The target is an ead/Ea22-like family protein from the Enterobacter cloacae complex.

Target sequence: MSNIDKHALREAAEKALPAMQRLLMMPNDELFDEVLLNVDGDVDAANAFNLLAGPENVLALLDELEAAEKRIAEHDRKCDEQYLLGMRAGWNFGTLEDADGFDAAYASRSKLIEAERAATAGKGEAS

Starting nanobody, numbered sequentially along the chain: QVQLQESGGGLVQAGGSLRLSCAASGSDISILYAGWYRQAPGKEREQVAGIAYSGSTEYADSVKGRFTISRDNDTVYLQMNSLKPEDTAVYYCAALIQDYGNYGLIGEYWGQGTQVTVSS

Structure prediction before any mutation:
Amino acid sequence: MSNIDKHALREAAEKALPAMQRLLMMPNDELFDEVLLNVDGDVDAANAFNLLAGPENVLALLDELEAAEKRIAEHDRKCDEQYLLGMRAGWNFGTLEDADGFDAAYASRSKLIEAERAATAGKGEAS
Amino acid sequence: QVQLQESGGGLVQAGGSLRLSCAASGSDISILYAGWYRQAPGKEREQVAGIAYSGSTEYADSVKGRFTISRDNDTVYLQMNSLKPEDTAVYYCAALIQDYGNYGLIGEYWGQGTQVTVSS
């Protein structure tokens, strides 16, 4: 899978967007005021972005998006499956009065969830 | 990957006995519930016995008093006594297994089946 430098692409786009907006707003005959002294910088920023956002990188981003969408769909299917399997396990625990089995399964899963949340909280990120 | 492997089927005369085994393969797993199921030709699959994590058991009326389900770690057994020709079927083991090596997810697993034939 391609590994695009998203930070570099984002930084270039952030610089290029206002530069392209300024270039687009230029009147046909406005070439000698203070704004025009910075035209080469705006063109350079636009060109730097265009070199980074070529067809190859756009296709790589689209491939990443499609792969992410497939992973989400697969996770949704796994969530649905686990919901139904959990209901079946709970039914068996109840009909067989298997409190030990319920407690063991619940505690084991709860420990794993708490360990994952602790690792995520240590990174200080929001999803 | 978790798999179930059955053994112990075969041909036996009426009144005889067989012992089926079902071994769950995999590291760091727990069987939450296991059952033995059977399917005779032209009939629907039916559960004959089940066993909980705690060891609590249940049986179909047609096999009560003759069949005994038990478990030992990751292996489930079906002791079949006083066999009748109507017990002839393919016997399947199935289990709900929690896989601690896979984030504690629960899976449903089925064996390939083992033939039990009871001659009259």
């Amino acid at each position: 899978m391609s590994n695009i430098d998203k930070h570099a692409l984002r930084e270039a786009a952030e610089k290029a967007l206002p530069a392209m907006q300024r270039l687009l707003m230029m009147p046909n005959d406005e070439l000698f005021d203070e704004v025009l002294l910075n035209v080469d910088g705006d063109v350079d920023a636009a060109n730097a972005f265009n070199l980074l956002a070529g067809p190859e990188n756009v296709l790589a981003l689209l491939d990443e998006l499609e792969a992410a969408e497939k992973r989400i769909a697969e996770h949704d299917r796994k969530c649905d499956e686990q919901y139904l399997l959990g209901m079946r396990a709970g039914w068996n625990f109840g009909t067989l009065e298997d409190a030990d089995g319920f407690d063991a399964a619940y505690a084991s899963r709860s420990k794993l969830i708490e360990a994952e949340r602790a690792a995520t909280a240590g990174k200080g990120e929001a999803s | 990957q978790v798999q179930l492997q059955e053994s112990g089927g075969g041909l036996v005369q009426a009144g005889g006995s067989l012992r089926l085994s079902c071994a769950a393969s995999g590291s760091d797993i727990s069987i939450l519930y296991a059952g033995w199921y059977r399917q005779a030709p032209g009939k629907e699959r039916e559960q004959v016995a089940g066993i909980a994590y705690s060891g609590s058991t249940e049986y179909a009326d047609s096999v009560k008093g003759r069949f005994t389900i038990s478990r030992d770690n990751d292996t489930v057994y079906l002791q079949m006594n006083s066999l009748k020709p109507e017990d002839t079927a393919v016997y399947y083991c199935a289990a709900l297994i929690q896989d601690y090596g896979n984030y504690g997810l629960i899976g449903e697993y089925w064996g390939q089946g083992t033939q039990v034939t009871v001659s009259s």

All structures and effects on binding described here are computed rather than measured.

## Mutant 1: A52G and Y100H

With A52G and Y100H, the binder is predicted to outperform the starting design. In CDR3, H100 hydrogen-bonds to target S108, where tyrosine only packed. In CDR2, G52 gives up most of alanine's contact with target L96 and D98, while binder S56 settles against that leucine. The pairing leaves each replacement's share unclear, and both are carried forward in the incumbent, the best design so far.

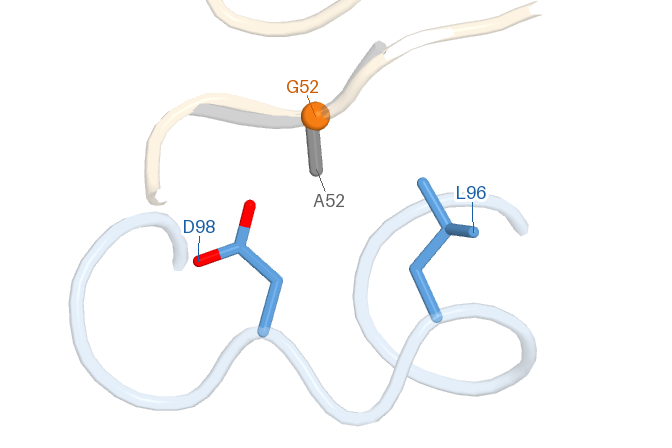
A52G beside target L96 and D98, with the old side chain gray, the new one orange and target residues blue. Dashes in these pictures mark polar contacts in a single prediction; some don't hold up in repeat predictions, and the text doesn't count them.

## Mutant 2: Y33L and Y103D

The mutant carrying Y33L and Y103D is predicted to bind far more weakly than the incumbent. In CDR1, L33 keeps target N92 but trades target L96 for A89 and F93. D103 retains the backbone hydrogen bond to target R109, yet binder Q98 loses its hold on target A105, and binder H100 its bond to target S108. Either replacement could be responsible, and neither is kept.

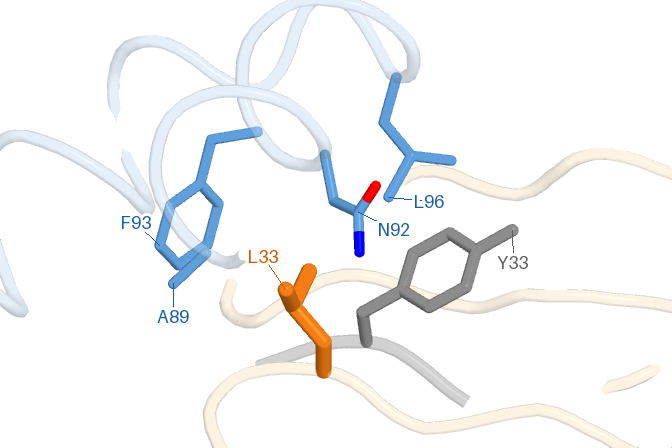
Y33L among target A89, N92, F93 and L96.

## Mutant 3: I106L

With I106L, the modelled grip on the target worsens. Leucine preserves the backbone hydrogen bond to target Q82 and the packing against target L85, but binder L96 loses contact with target R88. Since the two side chains are isomers, the difference may lie in how their branching supports neighbouring residues. I106 stays.

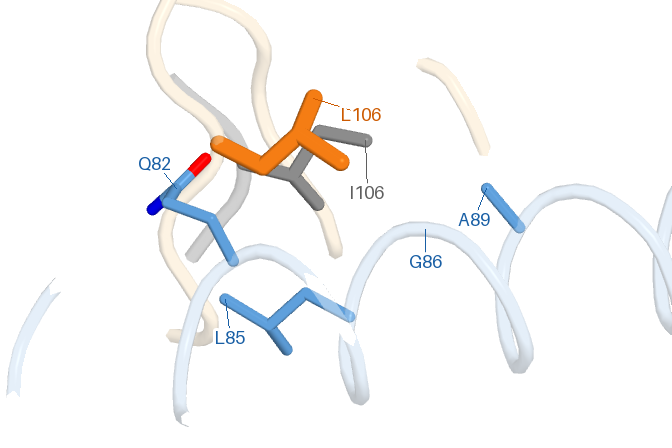
I106L beside target Q82, L85, G86 and A89.

## Mutant 4: Y53R

With Y53R, the nanobody is expected to bind less avidly. Tyrosine lies across target D100, G101 and A104, whereas arginine covers only G101, although the backbone bond to target D98 survives. Binder S54 gains a hydrogen bond to the target G101 backbone, and binder L32 loses target A105. A flexible chain seems to cover this helical surface less well than a ring, and Y53 is retained.

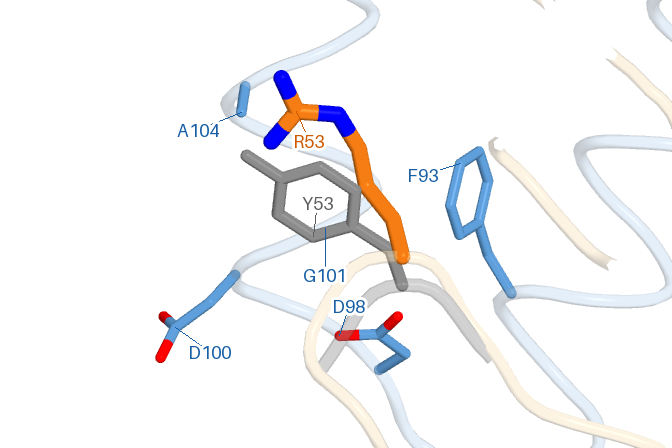
Y53R with target F93, D98, D100, G101 and A104.

## Mutant 5: Y53S and S54G

Assessed with Y53S and S54G, the binder is predicted to underperform the incumbent. S53 hydrogen-bonds to target D98 but supplies none of the ring's packing. G54 keeps its backbone bond to D98 while losing the one made by the serine hydroxyl, and binder L32 again leaves target A105. Any of these losses could matter, and the pair is dropped.

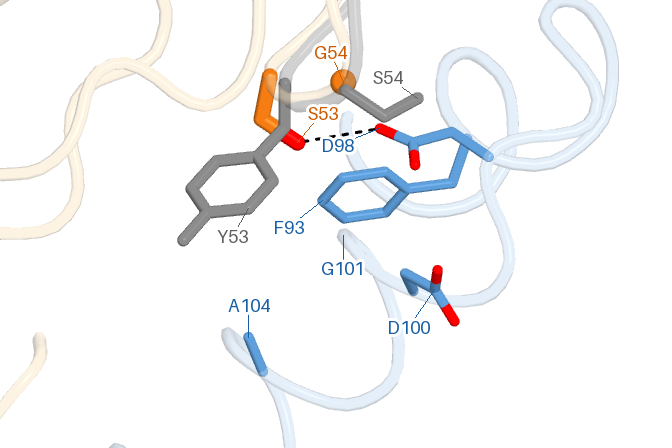
Y53S and S54G near target D98, D100, G101 and A104.

## Mutant 6: Y103F

The Y103F mutant is computed to bind about as strongly as the incumbent. Both residues make a backbone hydrogen bond to target R109, and phenylalanine also rests against target L112. The tyrosine hydroxyl appears dispensable, but the added contact brings no clear gain, so the incumbent stands.

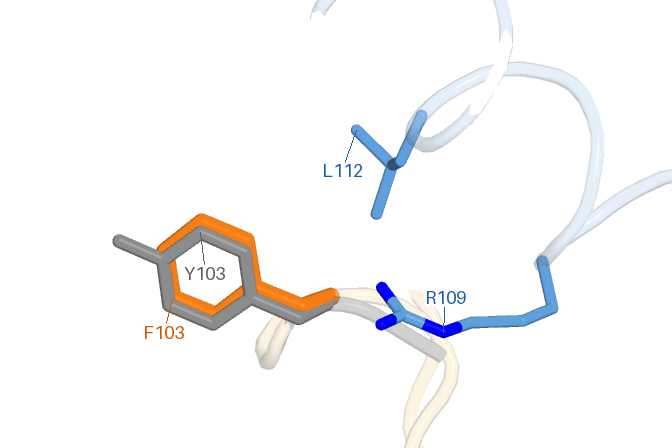
Y103F beside target R109 and L112.

## Mutant 7: S56P

With S56P, the binder is predicted to grip the target better. Serine touches target L96 and hydrogen-bonds to its backbone; proline forfeits that bond but lies against both target L96 and D98. Its ring may give a closer nonpolar fit, and it may also stiffen CDR2. P56 joins the incumbent.

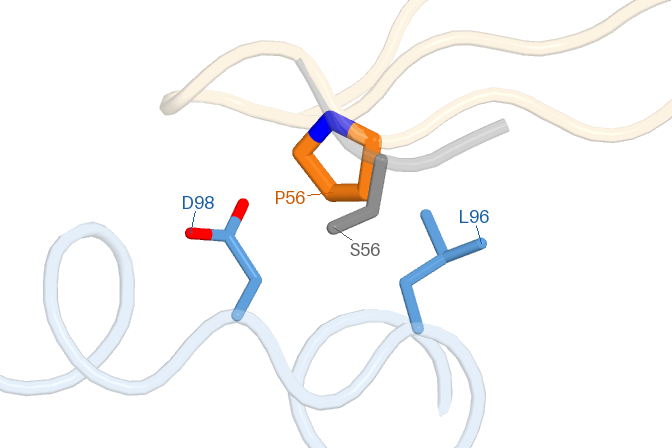
S56P against target L96 and D98.

## Mutant 8: Y53F and L96F

With Y53F and L96F in the binder, less avid binding is expected. F53 keeps the backbone bond to target D98 and covers target G101 and A104, but no longer reaches D100. Binder F96 meets target R88 and A89 as leucine did, while binder I106 loses target L85. Either the missing hydroxyl or the added bulk could be the cause, and neither replacement is kept.

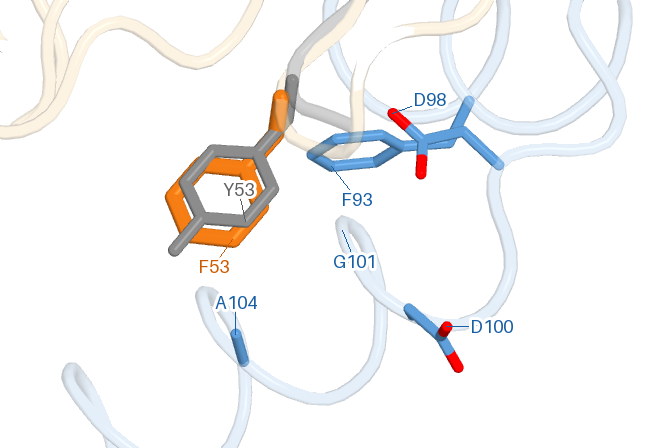
Y53F with target F93, D98, D100, G101 and A104.

## Mutant 9: Y33G and P56E

The binder bearing Y33G and P56E is predicted to underperform the incumbent by a wide margin. It lacks both the tyrosine that lay against target N92 and L96 and the proline that met target L96 and D98. The mutant cannot be placed reliably on the target, so no new contacts can explain the result. Both replacements are discarded.

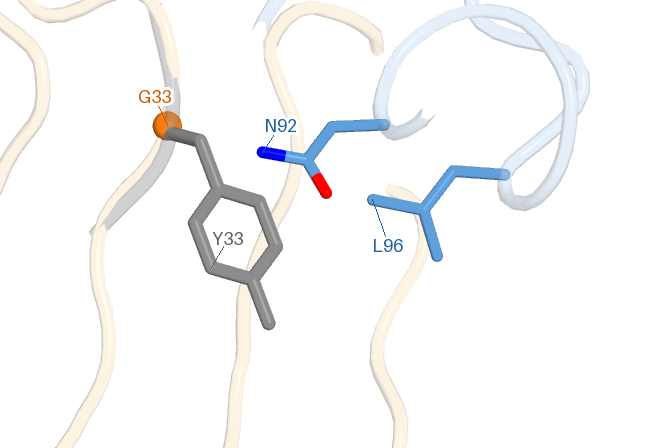
Y33G laid onto the incumbent's pose, beside target N92 and L96.

## Mutant 10: L105N

The L105N mutant has about the same computed binding strength as the incumbent. Asparagine maintains leucine's contact with target Q82 and adds a hydrogen bond to target R109. That bond may only repay the cost of drawing polar groups out of water. L105 stays.

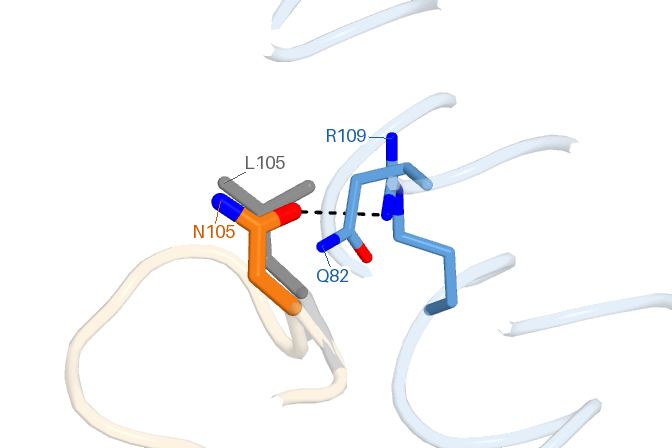
L105N with target Q82 and R109.

## Mutant 11: Y103L

With Y103L, the modelled grip improves. The backbone bond to target R109 persists, and leucine adds packing against target L112 and E116. Phenylalanine reached L112 without benefit, which suggests that the branched aliphatic shape fits this stretch of helix better than a flat ring. L103 enters the incumbent.

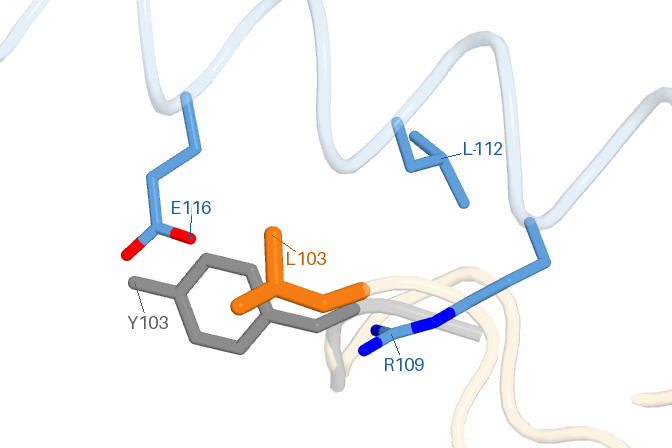
Y103L against target R109, L112 and E116.

## Mutant 12: H100Y

With H100Y, which restores the starting residue, the nanobody is expected to bind less avidly. The hydrogen bond to target S108 reverts to simple packing, and binder L103 loses target L112. This isolates one replacement from the first mutant and supports a contribution from histidine, perhaps because its smaller polar ring pairs with the serine without disturbing nearby packing. H100 is retained.

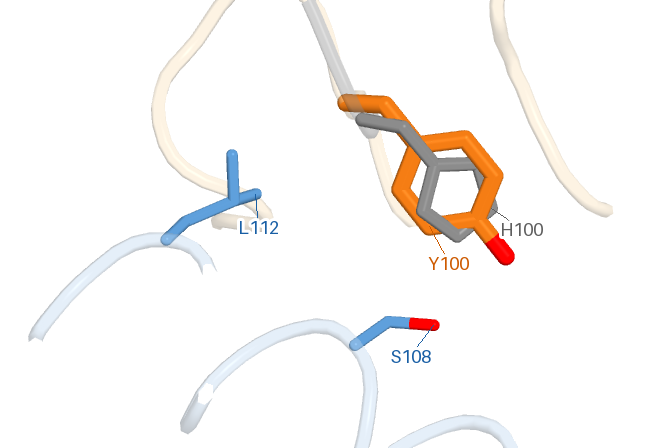
H100Y beside target S108 and L112.

## Mutant 13: P56K and Q98R

Assessed with P56K and Q98R, the binder falls far below the incumbent in predicted binding. K56 preserves proline's contacts and adds a hydrogen bond to the target E97 backbone. R98 abandons target A105 and lies against target R109, bringing two positive charges together. Binder L32 loses target F93 and A105, while binder Y53 gains F93 but loses its backbone bond to target D98. Repulsion is a plausible cause, though the two replacements are not separated here. Neither is kept.

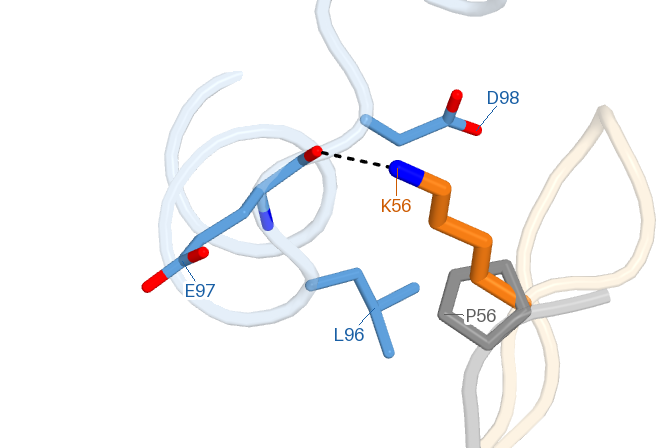
P56K beside target L96, E97 and D98.

## Mutant 14: Q98G

The Q98G mutant is predicted to bind far more weakly than the incumbent. Glutamine rests on target A105 and hydrogen-bonds to its backbone, whereas glycine makes no lasting contact; binder L32 loses A105 too. The glutamine side chain therefore looks like an anchor, although glycine's flexibility may add to the loss. Q98 stays.

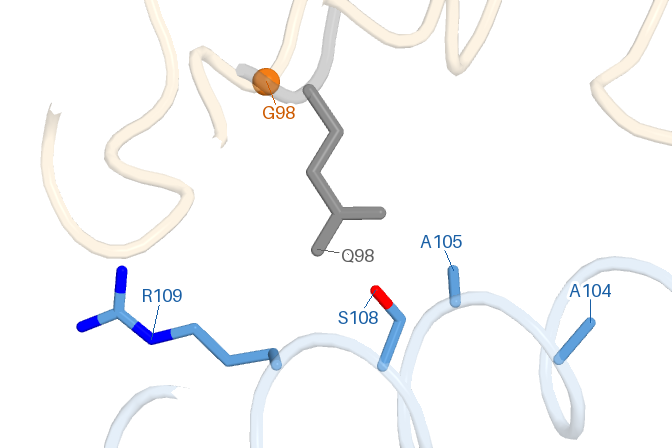
Q98G near target A104, A105, S108 and R109.

## Mutant 15: L103D

With L103D, the binder is predicted to grip the target less well. Aspartate keeps the backbone bond to target R109 but loses the packing against target L112 and E116. A short, charged side chain probably suits neither the nonpolar leucine nor the like-charged glutamate. L103 is retained.

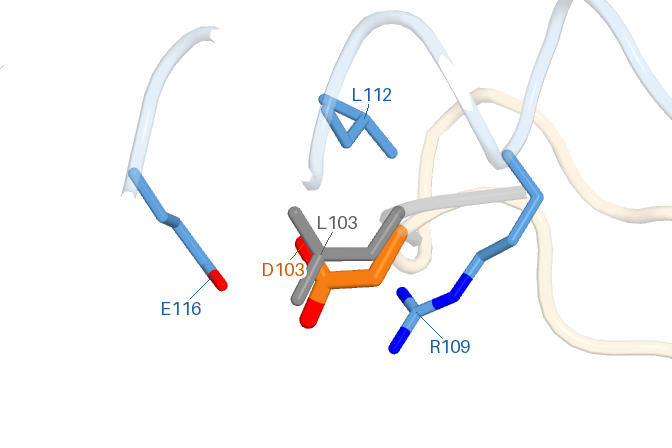
L103D with target R109, L112 and E116.

## Mutant 16: S54L

With S54L, far less avid binding is expected. Leucine keeps the backbone bond to target D98 but exchanges serine's side-chain bond for contact with target D100 and G101. Binder Y53 shifts from target D100 to F93, binder L32 loses target F93 and A105, and binder H100 gains target L112. The new packing apparently cannot make up for the lost hydrogen bond and displaced neighbours, and S54 stays.

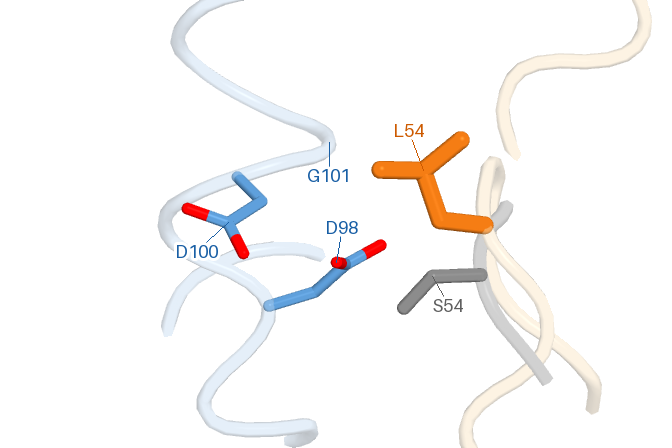
S54L beside target D98, D100 and G101.

## Mutant 17: L105D

The binder carrying L105D is predicted to perform like the incumbent. Aspartate still touches target Q82 and forms salt bridges with target K78 and R109. As with asparagine, the cost of shedding water may offset the new polar contacts. The incumbent keeps L105.

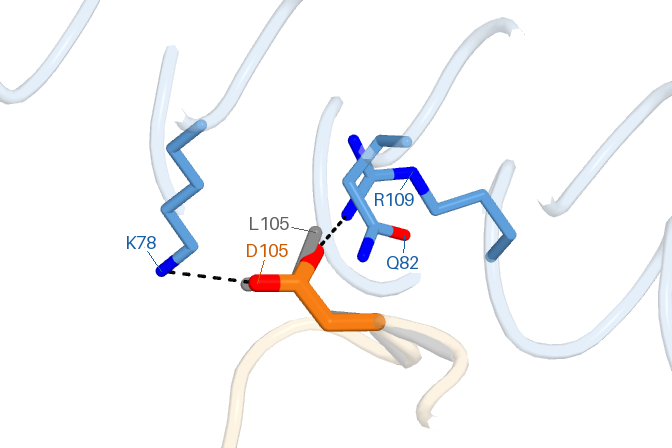
L105D among target K78, Q82 and R109.

## Mutant 18: G104L

The G104L mutant is computed to bind far more weakly than the incumbent. Glycine only grazes target R109 and L112, while leucine lies against both and makes a backbone hydrogen bond to R109. However, the bonds from binder Q98 to target A105 and from binder H100 to target S108 disappear. Glycine may permit a CDR3 shape that aligns those bonds, and it is retained.

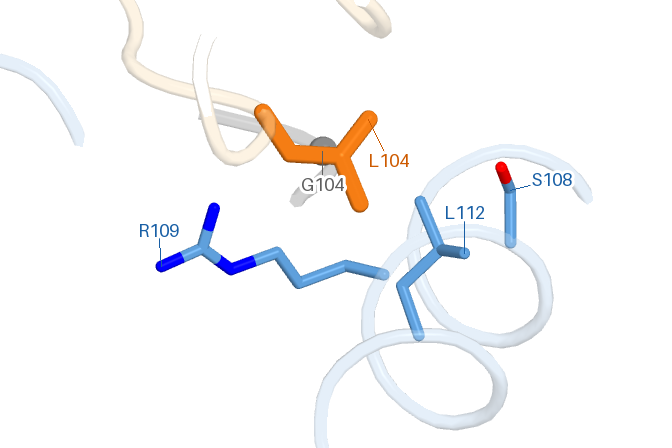
G104L near target S108, R109 and L112.

## What the target favors

The best design carries A52G, S56P, Y100H and Y103L. It is predicted to bind far better than the starting nanobody, with moderate confidence in the modelled interface.

Final sequence: QVQLQESGGGLVQAGGSLRLSCAASGSDISILYAGWYRQAPGKEREQVAGIGYSGPTEYADSVKGRFTISRDNDTVYLQMNSLKPEDTAVYYCAALIQDHGNLGLIGEYWGQGTQVTVSS

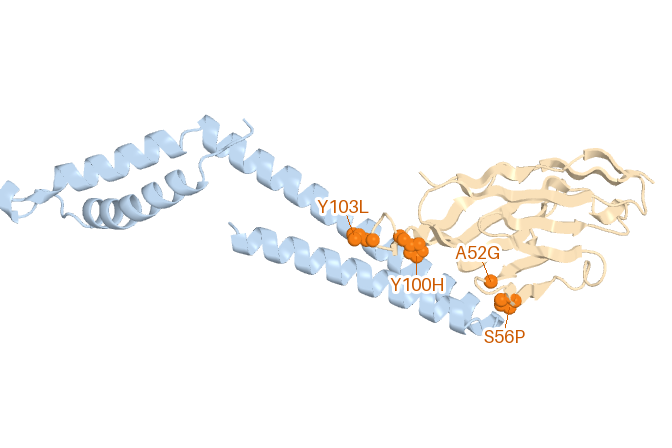
The final complex, with the target pale blue, the binder pale orange and side chains that differ from the start as orange spheres.

Around target L96 and D98, the predictions favor a CDR2 with a broad tyrosine ring at 53, a small hydrogen-bonding serine at 54 and proline at 56. Binder L32, Y33 and E58 add packing nearby, though their individual contributions, like that of G52, are not isolated.

In CDR3, they favor glutamine at 98 to bond with the target A105 backbone, histidine at 100 for target S108, leucine at 103 against target L112 and E116, glycine at 104, and isoleucine at 106 against target L85. Binder L96 and E108 meet target R88 through packing and a salt bridge, respectively. Binder position 105 accepts leucine, asparagine or aspartate about equally.

The predictions argue against bulk at binder positions 54 and 104, removal of the side chain at 98, an acid at 103 and, less certainly, a positive charge at 98 beside target R109. They also discourage gaining a local contact at the expense of the hydrogen bonds to target D98, A105 and S108.